# A helical minibinder against a grapevine pentatricopeptide repeat protein

The target is the pentatricopeptide repeat-containing protein At3g13160, mitochondrial-like, from Vitis riparia, possibly a single domain of it. All structures and shifts in binding described here come from computation, not experiment.

Target sequence: MGSLDSALSVLDEMEKVGLEPDLITFNTLLNAFYQNGSYADGEKIWDLMKKNNVVPNVRSYNAKLRGVISENRMSEAVELIDEMKTSGIKPDVFTLNSLMKGFCNAGNLEEAKRWYSEIARNELPPVRATYMTLIPFLVEKGDFEMATELCKEVCSRRWLIEPALLQQVLEGWLKSQKLKKQLSLWNWQS

Starting design: SREEMKKELKRLKKEEWRRQKDVIRKFGMGEKGELSEEEKKEVADEAKELIKLLKKIVELERKI

The 64-residue binder lays two helices against target residues 144–180, so residues numbered up to 64 are the binder's and higher ones the target's. On helix 1, W17 and Q20 meet C155 and the R158–I161 loop, F27 rests against L170 and W173, and E31 forms a salt bridge with K180. On helix 2, V43 touches W173, while L50, I51 and L54 cover the stretch from P163 to L170. Each round modifies the parent sequence, meaning the best design so far, and is compared with it.

## The surface around L170 and W173

In round 1, V23Y+I51H pushes predicted binding sharply downward. In the parent, V23 grazes L170 and I51 lies against Q167 and L170. The variant has no reliable modelled placement, so crowding by tyrosine and the polarity of histidine remain only possible causes.

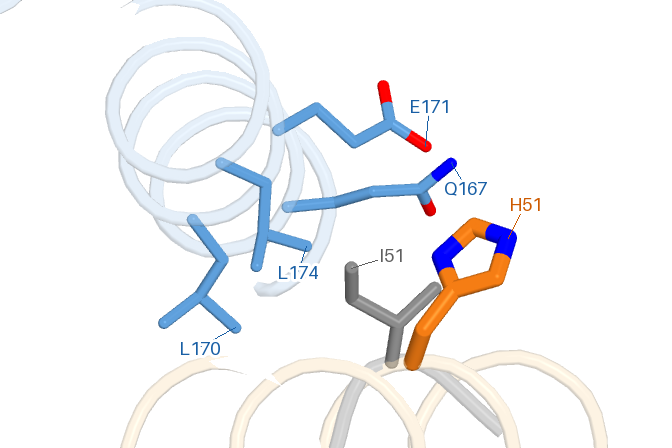
I51H, overlaid on the parent's pose, near Q167, L170, E171 and L174, with the old side chain gray, the new one orange and target residues blue. Only one of the repeated predictions is pictured each time, with dashes for its possible hydrogen bonds; some don't hold up in repeat predictions, and the text doesn't count them.

The round 2 variant, E31T+V43L, behaves as a compromised binder in the model. L43 keeps the contact with W173, but T31 gives up glutamate's hydrogen bonds to W173 and Q177 and its salt bridge with K180. A short, neutral side chain probably cannot serve this polar site, although the two changes are not separated.

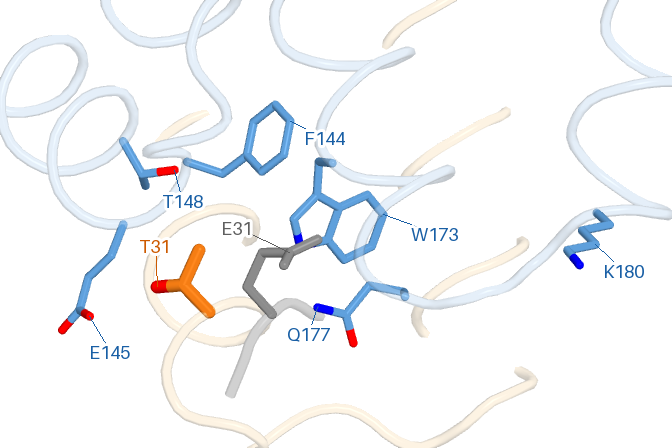
E31T with F144, E145, W173, Q177 and K180.

With V43T in round 3, the binder is predicted to hold the target more firmly. Threonine resembles valine in shape, with a hydroxyl replacing one methyl, and both sit against W173. The contacts do not explain the gain. V43T enters the parent sequence.

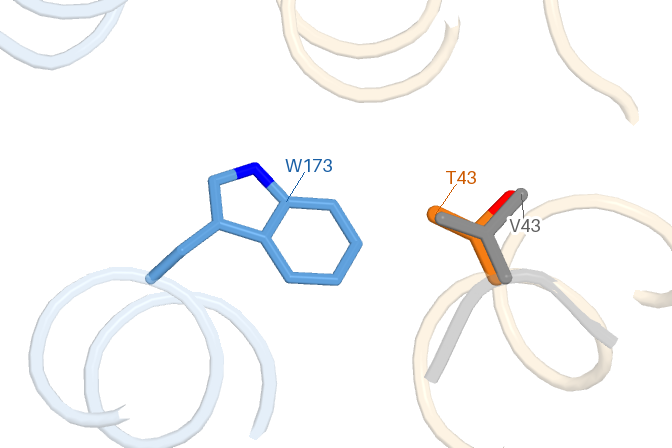
V43T beside W173.

Following K21I+F27W in round 4, the modelled complex shows severely impaired binding. I21 lacks the lysine's contact with C155, while W27 keeps T148, L170 and W173 and adds C151. Elsewhere, W17 leaves C155 and E31 leaves F144, suggesting that the larger ring or the lost lysine unsettles helix 1.

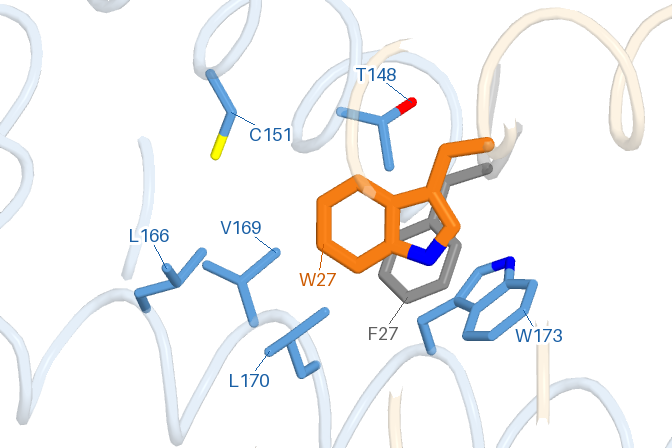
F27W among T148, C151, L170 and W173.

## The R158–I161 loop

In round 5, E16Q+K55Q moves predicted binding upward. E16 only brushed I161 and L166, whereas Q16 lies against L160 and L166 and hydrogen-bonds to the I161 backbone. Q20 gains a bond to the W159 backbone, and K13 and W17 engage L160. Position 55 skims Q167 before and after. A neutral amide may suit this largely nonpolar loop better than a charge, but neither change is tested alone. Both are carried forward.

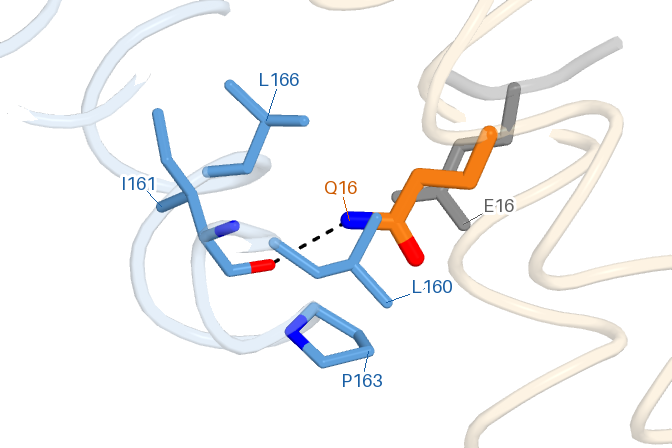
E16Q with L160, I161, P163 and L166.

Variant Q20W, in round 6, is predicted to be a weaker binder. Tryptophan spreads over a nonpolar surface that includes C151, L166, V169 and L170, but forfeits glutamine's hydrogen bonds to the W159 and I161 backbone. The bond from Q16 disappears too. Added hydrophobic contact apparently does not repay the lost backbone pairing.

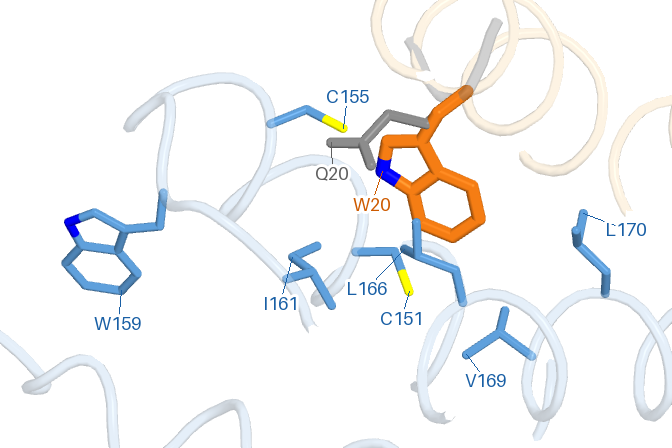
Q20W with C151, C155, W159, I161, L166, V169 and L170.

## Helix 2 and the P163–Q167 patch

With A44G+L54I in round 7, the modelled binder holds the target less firmly. I54 retains leucine's partners P163, L166 and Q167, and position 44 stays at the fringe of W173 and L174, so the contacts offer no explanation. Glycine's tendency to destabilize helices is one candidate.

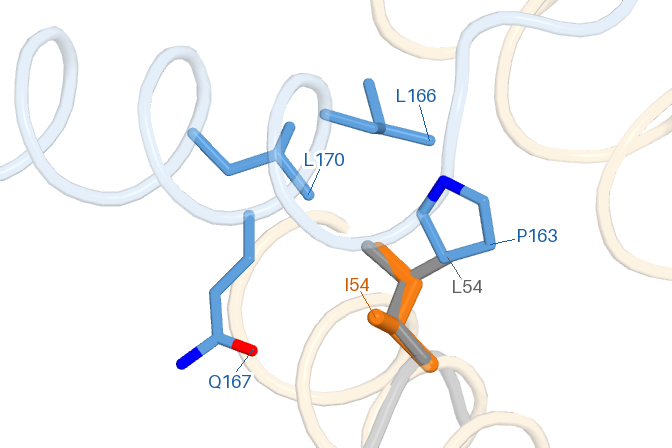
L54I against P163, L166, Q167 and L170.

Following L54Q in round 8, predicted binding is greatly impaired. Of leucine's partners, glutamine keeps only P163. The binder shifts position, and Q16 loses its bond to I161. This patch seems to need a nonpolar side chain to keep the binder seated.

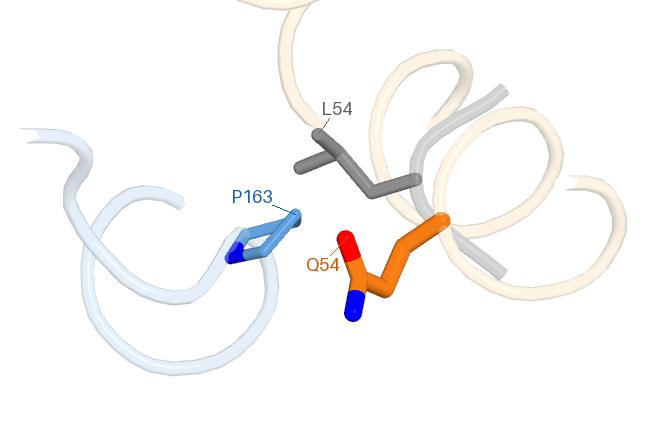
L54Q near P163, with the parent overlaid on the new pose.

In round 9, K40L+L50M drives predicted binding steeply downward. L40 meets L174, where lysine had only skimmed W173 and Q177, and M50 trades L166 and L170 for P163. The binder again moves and loses the Q16 bond to I161. Flexible methionine may anchor it less well than leucine, though K40L could also contribute.

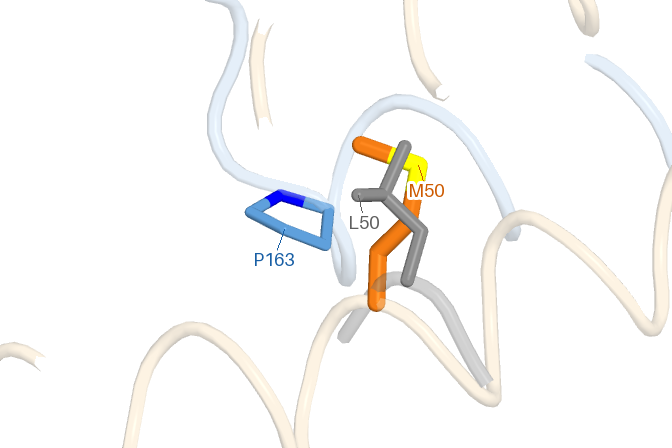
L50M near P163, with the parent overlaid on the new pose.

## Helix 1 from F144 to I161

The round 10 variant, I24R+E31Q, behaves as a badly compromised binder in the model. R24 exchanges C151 for C155 and places a positive charge beside K152. Q31 hydrogen-bonds to T148 and touches E149, but loses F144, E145 and the K180 salt bridge. Both charge changes plausibly cost binding near these target lysines.

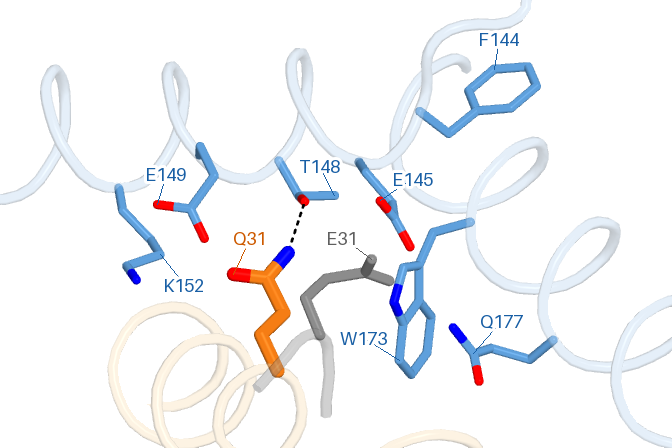
E31Q with F144, E145, T148 and E149.

With Q20H in round 11, the binder is expected to hold the target far less firmly. No dependable pose emerges, so the new contacts are unknown. Histidine, like tryptophan, probably cannot reproduce the way glutamine's flexible amide pairs with the W159 and I161 backbone.

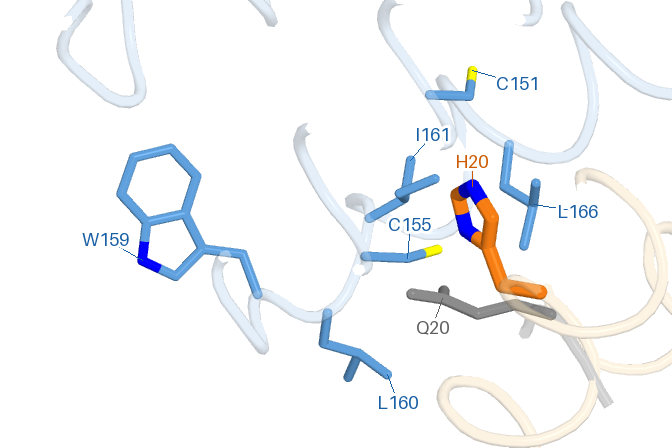
Q20H, overlaid on the parent's pose, near C155, W159, L160 and I161.

Following F27M+G28A in round 12, the complex shows improved predicted binding. M27 keeps L170 and W173 and also reaches T148, and A28 rests on K152, which glycine scarcely met. E31 hydrogen-bonds to W173 and Q177, and K32 pairs with E149. Methionine may fit more easily than a rigid ring, and alanine may steady the helix, but their shares are unresolved. Both join the parent sequence.

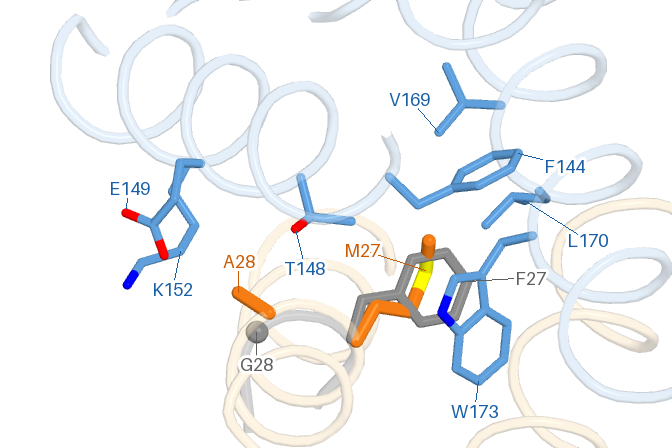
F27M+G28A with T148, K152, L170 and W173.

## The P163–L174 stretch and its edges

In round 13, Q16E+I51V leaves predicted binding essentially where it was. E16 loses L160 and the bond to I161, while the smaller V51 keeps Q167 and L170 but not E171. The contacts do not explain this tolerance, which cautions against crediting round 5 to Q16 alone. The parent sequence is retained.

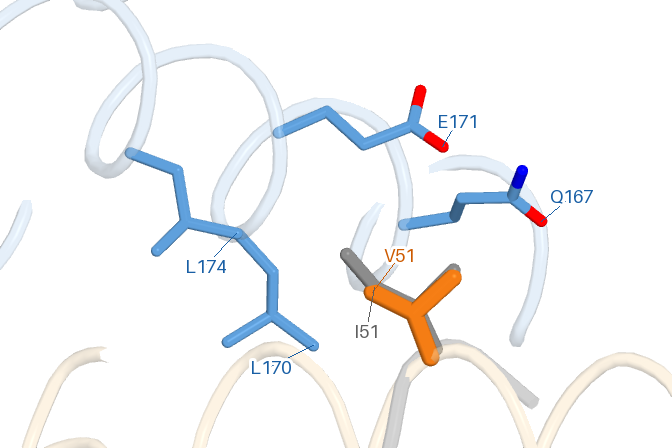
I51V with Q167, L170, E171 and L174.

Variant R25E+L54I, in round 14, is predicted to bind about as well as the parent, which stays in place. R25 had no stable target partner, whereas E25 touches the oppositely charged K152. I54 again preserves P163, L166 and Q167. This points tentatively to A44G as the cost in round 7, although E25 could be masking a penalty from isoleucine.

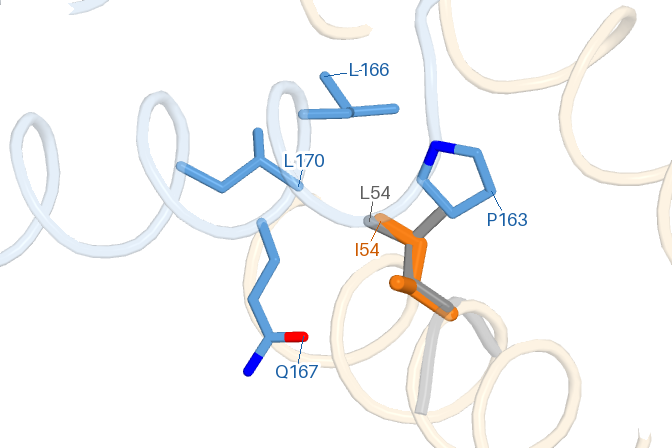
L54I with P163, L166, Q167 and L170.

With A44I+L54F in round 15, the modelled hold on the target is much weaker. I44 reaches W173, L174 and Q177 more fully than alanine did, but F54 keeps only Q167, and K13 and Q16 lose their hold on L160. The ring may be too bulky for leucine's site, though I44 could also displace the helix.

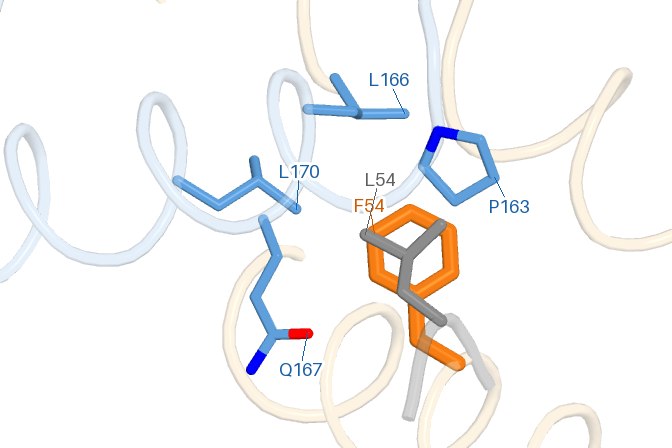
L54F near P163, L166, Q167 and L170.

Following L54W in round 16, predicted binding is strongly impaired. Tryptophan touches P163 but loses L166 and Q167, and the hydrogen bonds from Q16 to I161 and from E31 to W173 disappear. This single change suggests that hydrophobicity is insufficient at position 54 without a compact shape.

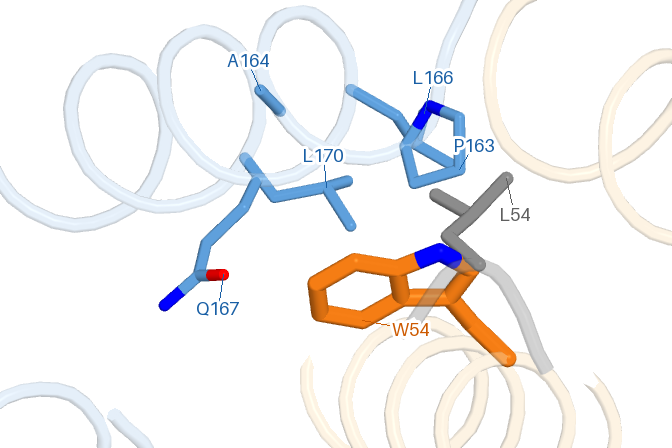
L54W near P163, A164, L166 and Q167.

## The complete interface

The best design is the round 12 variant, carrying E16Q+F27M+G28A+V43T+K55Q. It is predicted to bind far better than the starting design, and its interface is modelled with confidence.

Final design: SREEMKKELKRLKKEQWRRQKDVIRKMAMGEKGELSEEEKKETADEAKELIKLLQKIVELERKI

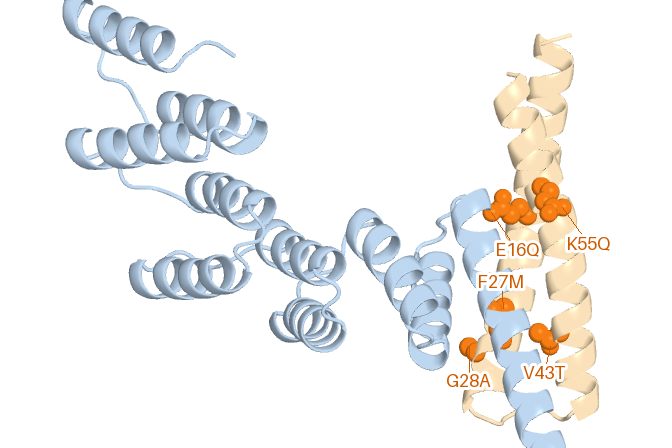
The final complex, with the target pale blue, the binder pale orange and side chains that differ from the start as orange spheres.

On helix 1, the predictions favor glutamine at 20 to pair with the W159 and I161 backbone, flanked by W17 and I24, which are present in every parent sequence. Q16 adds loop contacts but appears replaceable. They also favor methionine at 27 with alanine at 28, against L170, W173 and K152, and glutamate at 31 facing K180.

On helix 2, they favor threonine at 43 beside W173 and compact aliphatic side chains along P163–L170: leucine at 50, isoleucine or valine at 51, and leucine or possibly isoleucine at 54. The clearest changes to avoid are tryptophan or histidine at 20 and glutamine or tryptophan at 54. Paired changes also argue, less directly, against neutralizing E31, placing arginine at 24, enlarging the ring at 27, introducing glycine at 44, or using methionine at 50 or phenylalanine at 54.